Walking a four-helix binder across the face of an MmcQ/YjbR protein

The residue to notice first on this target is a phenylalanine held out on a loop, where a binder can reach its aromatic ring. The target is an MmcQ/YjbR family DNA-binding protein from Planctomycetota, and the binder is a small helical protein of 82 residues. All structures here are computed models, and whether each change helps or hurts binding is likewise a computed prediction that no experiment has checked.

Target sequence: MVRRLALAFPEAVESSHFDVADFRVRKKIFATIHPTGKSGALLRLGADQTSTLADSDPDTFKSAGGGVALIVQFARVGKAHYAHLIEQAWRAIAPKKALAARDARRGKT
Starting binder sequence: MSPLEFLKKELEEILEKIDNPKKRKKYLKKFEEISKLPPKEFEKKFEKEIFKKIKKNYPEVALDIEDLSIMIDQYVIFKLNQ

A model of the two together, with the target as the first chain:
């Protein structure tokens, strides 16, 4: 599920760190799969969004990666909300050309 | 390659981008020292003594050190679930 959503974005590629799958744009991580798969995915949202979400619902969202990434619990978040957060993580890193390509696709559908 | 060896190699590559050989040696030595600590203490000291200082003093590698911080968080989760 996370893999399919992450790889749908322009210029997104799958990579790994010590056998843990991650997803990158511009060679920078925007999402990873949780190593155990039980608690959810890590999303690189940046410090402001991470702190806001982690403070608002700490049972669902936990701060990670020095405060720039958010761990999201799969069981506590609906698929649409989760898909939105993955896109926000990708948008925080993606180059302008990729953002424009994504926005053009959404306009066509 | 072990996860700690992977993480050390990632830090070495980041530090090669910093134009300060003495600081590169200092941060690498600090990483080796703290990597021997229990995972939670390792993460806390990395954030305080390496992550925050590099982001403040070398913004040209800020995104790179954030990648490493994410990987260290994943390493800690990995160790705590063994």
């Amino acid at each position: 599920m996370v893999r399919r959503l992450a790889l749908a974005f322009p210029e997104a590629v799958e990579s790994s760190h010590f056998d843990v799958a991650d997803f990158r744009v511009r060679k920078k991580i925007f999402a990873t799969i949780h190593p155990t798969g039980k608690s959810g995915a890590l999303l690189r949202l940046g410090a402001d969004q991470t702190s806001t979400l982690a403070d608002s619902d700490p049972d669902t969202f936990k701060s990670a990666g020095g405060g720039v990434a958010l761990i999201v619990q799969f069981a506590r978040v609906g698929k649409a909300h989760y898909a939105h957060l993955i896109e926000q993580a990708w948008r925080a890193i993606a180059p302008k050309k990729a953002l424009a390509a994504r926005d053009a696709r959404r306009g066509k559908t | 390659m072990s996860p700690l060896e992977f993480l050390k190699k990632e830090l070495e590559e980041i530090l090669e981008k910093i134009d300060n050989p003495k600081k590169r040696k200092k941060y690498l030595k600090k990483f080796e020292e703290i990597s021997k600590l229990p995972p939670k203490e390792f993460e806390k000291k990395f954030e305080k003594e390496i992550f925050k200082k590099i982001k403040k003093n070398y913004p040209e590698v800020a995104l790179d050190i954030e990648d490493l911080s994410i990987m260290i968080d994943q390493y800690v989760i990995f160790k705590l679930n063994q």

That phenylalanine is the target's Phe18. Around it lie strands carrying His17, Thr32 and Leu42, a basic patch of Arg26, Lys28 and Arg44, and a loop with Gly65 and Gly66. The binder covers this surface mostly with helix 4, residues 63 to 81. Its Asp64, Glu66 and Asp67 face the basic patch, Ile70 sits over Ile29, Leu42, Arg44 and Ala69, and Tyr75 lies on Phe18. Helix 1 adds Pro3, Phe6 and Leu7 around Phe18, and helix 3 adds Phe51 against Gly66. Each round below tests one or more replacements on the parent, the best design so far.

The first round makes four replacements in helix 4: L63E + I70Q + Q74F + N81S. In the parent, Leu63 packs on the target's Lys28 and its backbone hydrogen-bonds to Arg44. Ile70 fills the greasy patch, Gln74 touches His17 and Phe18 and hydrogen-bonds to Thr32, and Asn81 rests on Thr36. Here's my read on the set: probably a large loss in predicted affinity, so the parent stays. The model finds no trustworthy placement for this variant, so there are no new contacts to read. Putting polar glutamine over a greasy patch may contribute, but the four effects can't be separated.

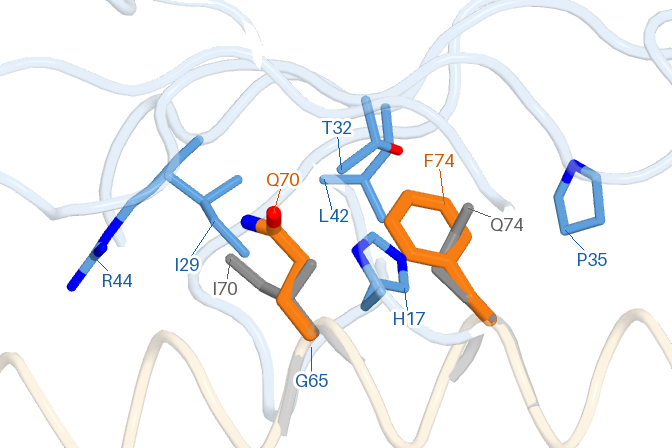
I70Q and Q74F near the target's His17, Ile29, Thr32, Leu42 and Arg44, with the variant laid onto the earlier pose; old side chains are gray, new ones orange and target residues blue. The close-ups each come from a single predicted structure, whose polar contacts are dashed; the discussion ignores those that don't recur across predictions.

The next round is a single replacement, D67S, in helix 4. Asp67 packs on the target's Lys28 and Ile29, hydrogen-bonds to the backbone of Ile29 and forms a salt bridge with Arg44. In the event of D67S, predicted affinity for the target will probably decrease, and by a lot; the parent is kept. Again the model is unsure of the pose. Serine is polar but uncharged, so it can't replace the salt bridge, which is a likely reason.

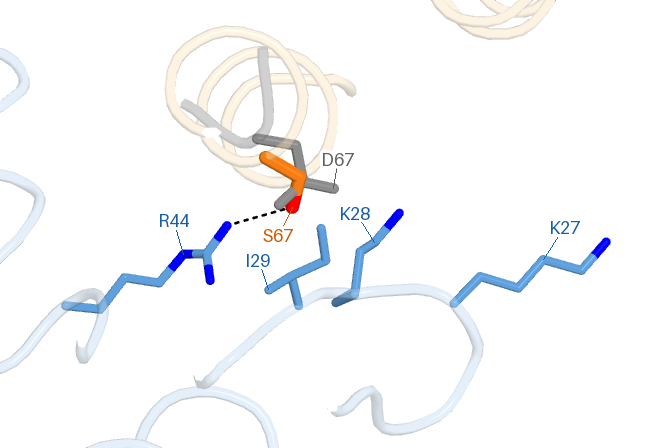
D67S beside the target's Lys28, Ile29 and Arg44.

Now to helix 3, with E47N. Glu47 only grazes the target's Gly66. Following E47N, this binder is predicted to bind the target about as tightly as the parent, which stays in place. Asn47 grazes the same glycine. A residue at the rim with so little contact probably has little to lose.

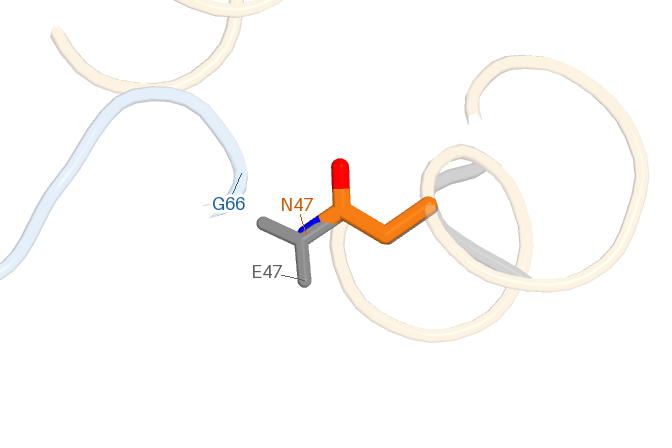
E47N near the target's Gly66.

F51Y is also in helix 3, where Phe51 packs on the target's Gly66. If the binder takes on F51Y, its predicted engagement with the target will likely be preserved, and the parent is unchanged. Tyr51 keeps the packing on Gly66. Elsewhere the model drops Ser69's hydrogen bond to the backbone of Gly65 and Ile77's packing on His34, with no visible cost. Either aromatic ring seems to serve here.

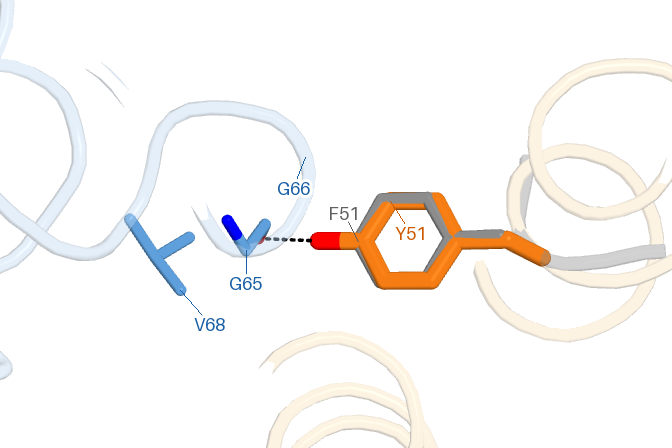
F51Y near the target's Gly65, Gly66 and Val68.

The walk returns to position 67 with D67L, which offers a greasy side chain where Asp67 meets Lys28, Ile29 and Arg44. In the D67L variant, predicted recognition of the target is much poorer than in the parent, which is retained. No reliable pose emerges. Leucine could suit Ile29, but it has no charge for Arg44, and that probably matters more.

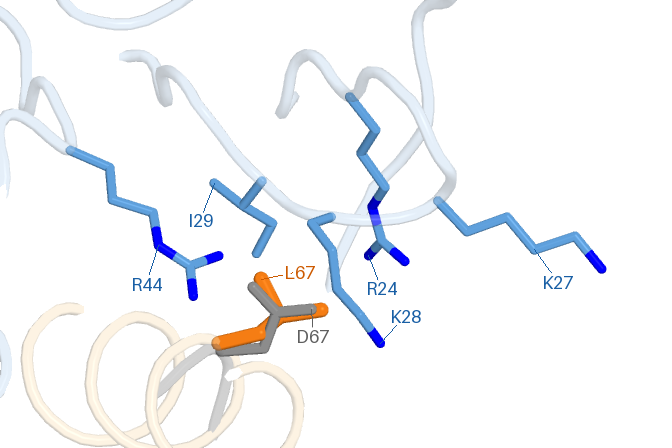
D67L near the target's Lys28, Ile29 and Arg44, with the variant laid onto the earlier pose.

F78L lies near the end of helix 4, where Phe78 makes only slight contact with the target's Pro35. F78L is predicted to strengthen binding to the target, and it becomes part of the new parent. Leu78 now packs on both Phe18 and Pro35. The smaller greasy side chain probably fits this corner better than the ring did.

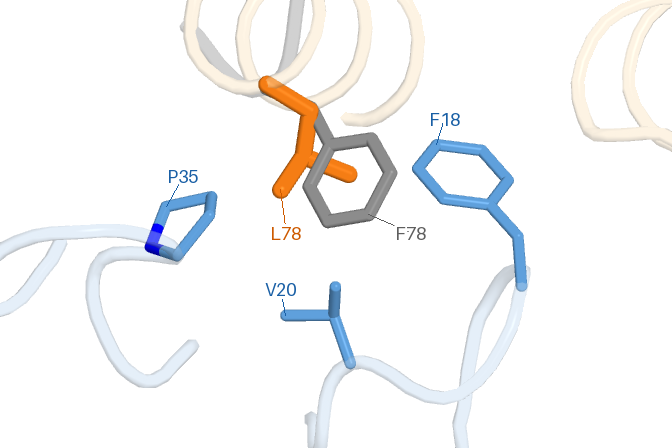
F78L near the target's Phe18, Val20 and Pro35.

The next four replacements also fall in helix 4: L63N + E66N + D67M + I77N. Leu63 and Asp67 hold the contacts already described, Glu66 forms a salt bridge with the target's Arg44 and packs on Val68, and Ile77 packs on His34 and Pro35. Here's my read on this combination: probably a large loss in predicted affinity, so the parent with Leu78 stands. The pose is too uncertain to show new contacts. Two acids facing the basic patch are gone at once, a plausible cause, though the asparagines at 63 and 77 could share the blame.

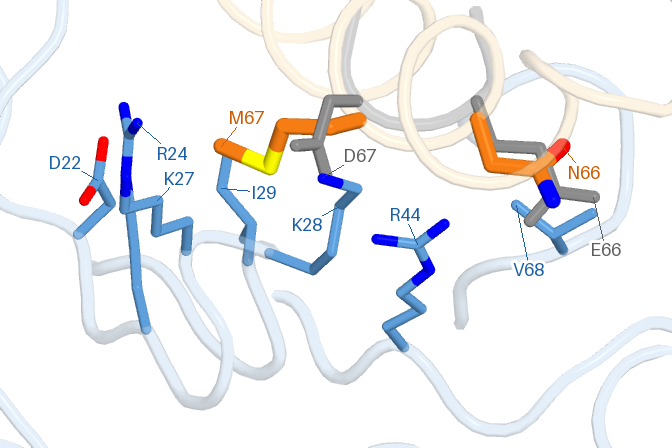
E66N and D67M near the target's Lys28, Ile29, Arg44 and Val68, with the variant laid onto the earlier pose.

This round spans three helices: F6Y + L11F + E47N + L63E. Phe6 packs on the target's His17 and Phe18, Leu11 has no steady contact with the target, Glu47 grazes Gly66, and Leu63 packs on Lys28. In the event of these four together, predicted affinity will probably increase, and all four join the parent. Tyr6 keeps its packing and adds a hydrogen bond to the backbone of Ser16. Glu63 gains a salt bridge with Arg26, while the backbone at 63 still bonds to Arg44. Gln74, itself unchanged, gains contacts with His17, Thr32 and Ile33. An acid facing a basic patch makes sense, but this round alone can't say which replacement matters.

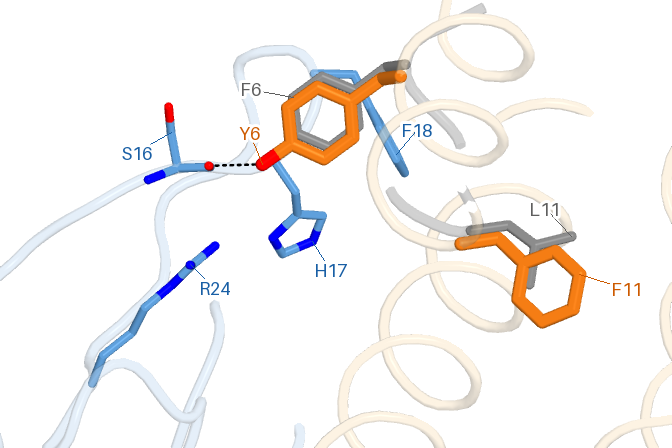
F6Y and L11F near the target's Ser16, His17 and Phe18.

L7F enlarges a helix 1 residue, Leu7, that packs on the target's Phe18. Following L7F, this binder is predicted to bind the target far less tightly, so the parent keeps Leu7. Phe7 still packs on Phe18, but Tyr6 loses its bond to Ser16, and Gln74 loses its hydrogen bond to His17 and its packing on Phe18. The larger ring may crowd its neighbors.

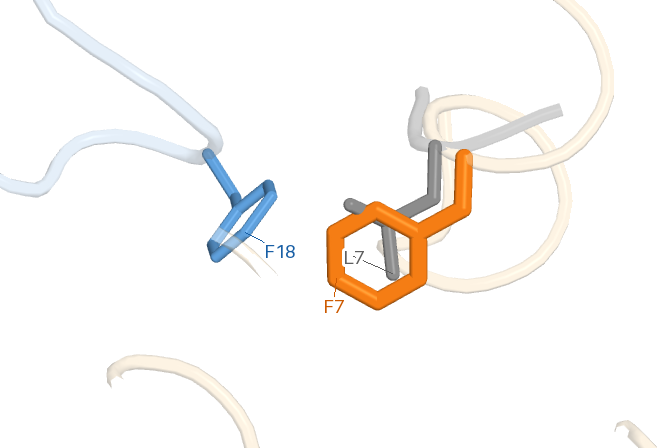
L7F against the target's Phe18.

Four replacements come next, F51D + E66P + D67Y + I70L, one in helix 3 and three in helix 4. The old residues are Phe51 on the target's Gly66, Glu66 and Asp67 paired with Arg44, and Ile70 on the greasy patch. If the binder takes on this set, its predicted engagement with the target will likely be badly impaired; the parent stays. No pose can be trusted. Proline tends to break a helix, and both acids are lost, so there are several possible causes and no way to choose.

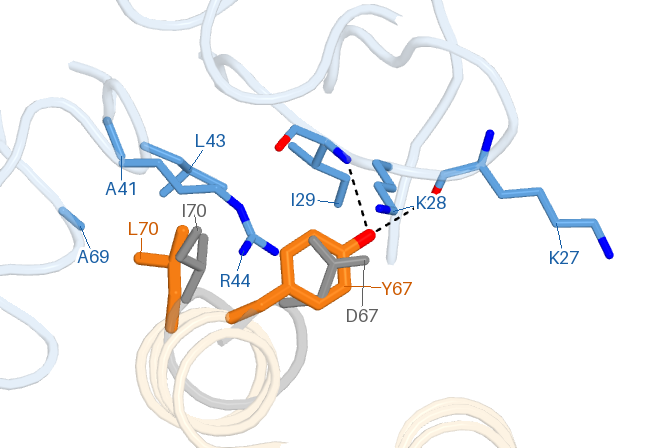
D67Y and I70L near the target's Lys28, Ile29, Arg44 and Ala69.

Y75V trims Tyr75, the helix 4 ring that packs on the target's Phe18. In the Y75V variant, predicted recognition of the target is poorer than in the parent, which is kept. Val75 still touches Phe18, but Tyr6 loses its bond to Ser16 and Gln74 its bond to the backbone of Ile33. Valine is smaller and not aromatic, so it probably covers Phe18 less well.

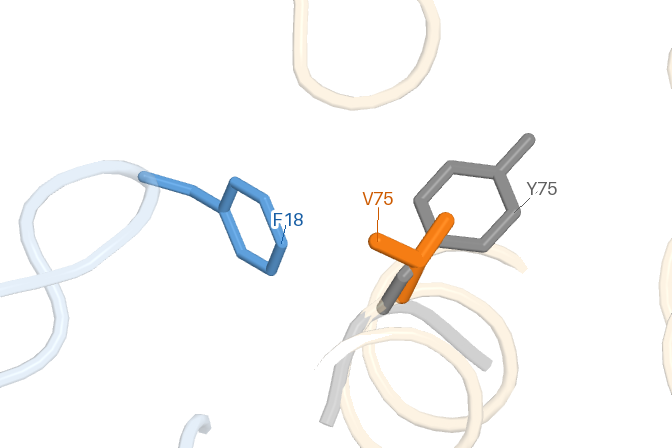
Y75V near the target's Phe18.

Y6F takes the hydroxyl back off position 6, where Tyr6 packs on the target's His17 and Phe18 and hydrogen-bonds to the backbone of Ser16. Y6F is predicted to leave binding to the target essentially unchanged, and the parent keeps Tyr6. Phe6 retains the packing but not the Ser16 bond, and Ser69 loses its bond to Gly65. The ring probably matters more here than the hydroxyl, which also suggests that F6Y added little to the earlier four-part gain.

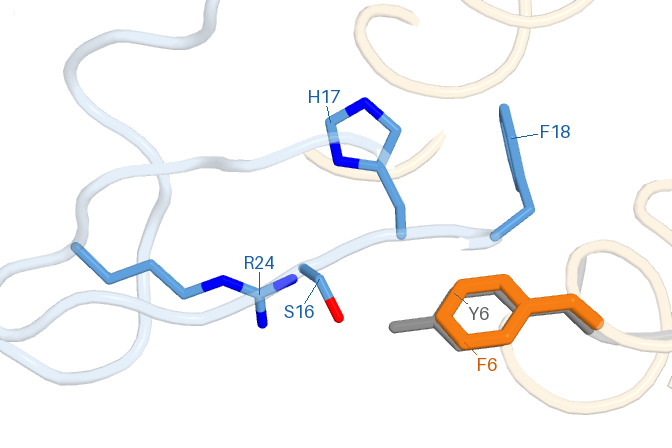
Y6F near the target's Ser16, His17 and Phe18.

D67P + S69P + Q74L + Y75F all fall in helix 4. Asp67 holds the basic patch, Ser69 hydrogen-bonds to the backbones of the target's Gly65 and Gly66, Gln74 bonds to His17, Thr32 and the backbone of Ile33, and Tyr75 covers Phe18. Here's my read on the group: probably a large loss in predicted affinity, and the parent stands. The pose is unreliable. Two prolines could well disrupt the helix that carries most of the interface, though the other changes may add to the harm.

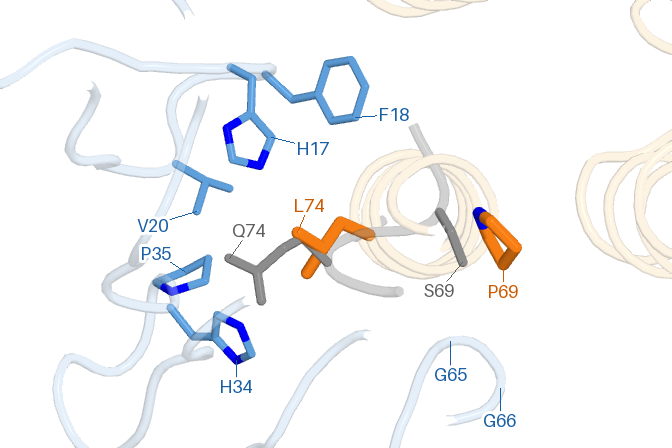
S69P and Q74L near the target's His17, Phe18, Pro35, Gly65 and Gly66.

I70W puts the largest side chain where Ile70 packs on the target's Ile29, Leu42, Arg44 and Ala69. In the event of I70W, predicted affinity for the target will probably decrease sharply, so Ile70 stays in the parent. The model settles on no dependable pose. Tryptophan is greasy enough, so its bulk is the likelier problem.

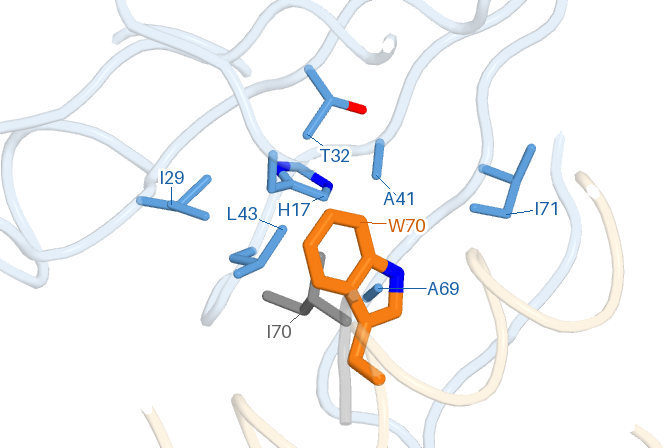
I70W near the target's Ile29, Thr32, Ala69 and Ile71.

D73T changes a helix 4 residue, Asp73, that packs on the target's Ala64. Following D73T, this binder is predicted to bind the target more tightly, and Thr73 enters the parent. It packs on Leu42 as well as Ala64 and hydrogen-bonds to the backbone of Gly65. Gln74 also reaches Leu42, while Ile70 gives up Ile29 and Leu42. Threonine's methyl group probably suits this greasy spot better than a charge.

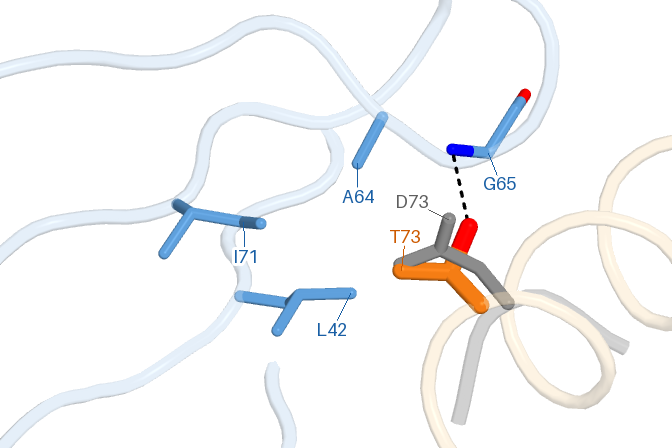
D73T near the target's Leu42, Ala64 and Gly65.

N47E + E63L + T73S + Q74E revisits four positions. Asn47 grazes the target's Gly66, Glu63 pairs with Arg26, Thr73 has the contacts just described, and Gln74 holds His17, Thr32 and Ile33. If the binder takes on these four, its predicted engagement with the target will likely be impaired, so the parent is unchanged. Glu47 gains a hydrogen bond to the backbone of Gly66, but Leu63 has no salt bridge, Ser73 loses its packing, and Glu74 loses its bonds to His17 and Ile33. The losses probably outweigh the gain, with no single culprit identifiable.

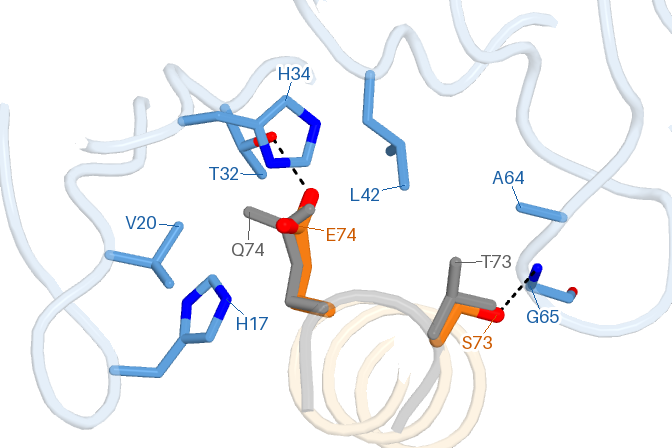
T73S and Q74E near the target's His17, Thr32, Leu42, Ala64 and Gly65.

D67L comes back, now on the improved parent, where Asp67 still holds the target's Lys28, Ile29 and Arg44. In this D67L variant, predicted recognition of the target is again much poorer than in the parent, which keeps Asp67. This time there is a pose to read: Leu67 packs on Ile29 alone. Contacts from Tyr6, Phe51 and Glu63 also disappear. Losing the charge opposite Arg44 remains the simplest explanation.

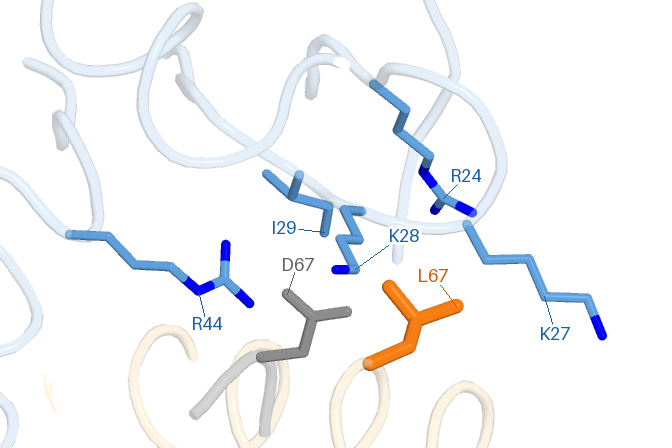
D67L near the target's Lys28, Ile29 and Arg44.

E43N + F51R + E63P + Q74V touches helices 3 and 4. Glu43 grazes the target's Gly65, Phe51 packs on Gly66, Glu63 pairs with Arg26, and Gln74 bonds to His17, Thr32 and Ile33. The set is predicted to weaken binding to the target greatly, and the parent holds. No pose is reliable. Valine can't form Gln74's side-chain hydrogen bonds, one possible factor among four.

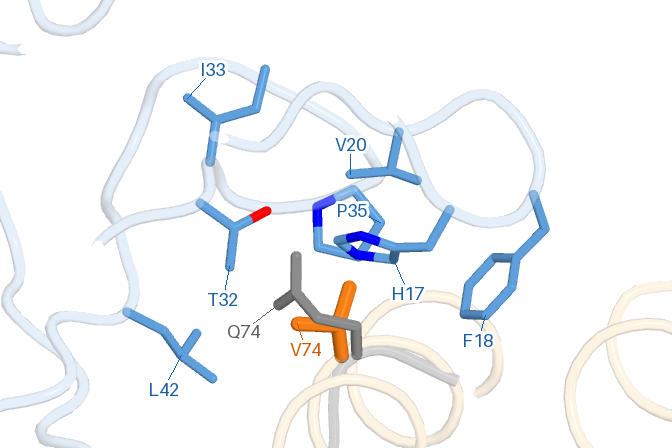
Q74V near the target's His17, Phe18, Thr32, Ile33 and Leu42, with the variant laid onto the earlier pose.

K55M + S69T + I70L + I77V makes four modest swaps. Lys55 grazes the target's Val68, Ser69 bonds to the backbones of Gly65 and Gly66, Ile70 packs on Arg44, Val68 and Ala69, and Ile77 packs on His34 and Pro35. Here's my read on them: probably a loss in predicted affinity, so the parent stays. Val77 keeps its contacts and Leu70 trades some for others, but Thr69 only packs on Gly65, without the hydrogen bonds. That loss may matter most, though the round doesn't isolate it.

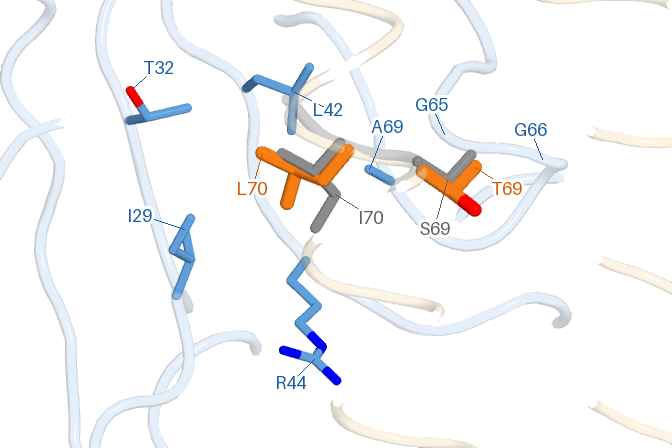
S69T and I70L near the target's Ile29, Leu42, Arg44, Gly65 and Gly66.

The best design is therefore the parent that carries F6Y, L11F, E47N, L63E, D73T and F78L, and it is predicted to bind far better than the starting binder.

Final binder sequence: MSPLEYLKKEFEEILEKIDNPKKRKKYLKKFEEISKLPPKEFEKKFNKEIFKKIKKNYPEVAEDIEDLSIMITQYVILKLNQ

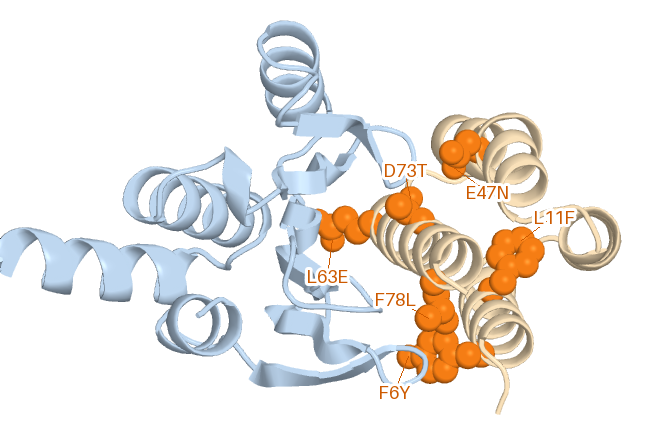
The whole final complex, with the target pale blue, the binder pale orange and the side chains that differ from the start shown as orange spheres.

What do the predictions favor for this target? First, an acid at binder position 67, facing Lys28 and Arg44: serine and leucine each fail there alone. Glu66 and Glu63 appear to suit the same basic patch, but they were only changed alongside other residues. Second, a fitted greasy cover for Phe18: leucine rather than phenylalanine at 7 and 78, an aromatic ring at 6, and tyrosine rather than valine at 75. Third, a medium-sized greasy residue at 70, since tryptophan is too much; glutamine and leucine appeared only in losing groups. Fourth, threonine at 73, near Leu42, Ala64 and Gly65, rather than aspartate. Ser69 and Gln74 are probably best left alone for their hydrogen bonds, though no round tests either by itself. Position 51 accepts phenylalanine or tyrosine, and 47 tolerates glutamate or asparagine. The things to avoid are losing the acid at 67, overfilling the snug spots at 7 and 70 and, more tentatively, placing proline within helix 4.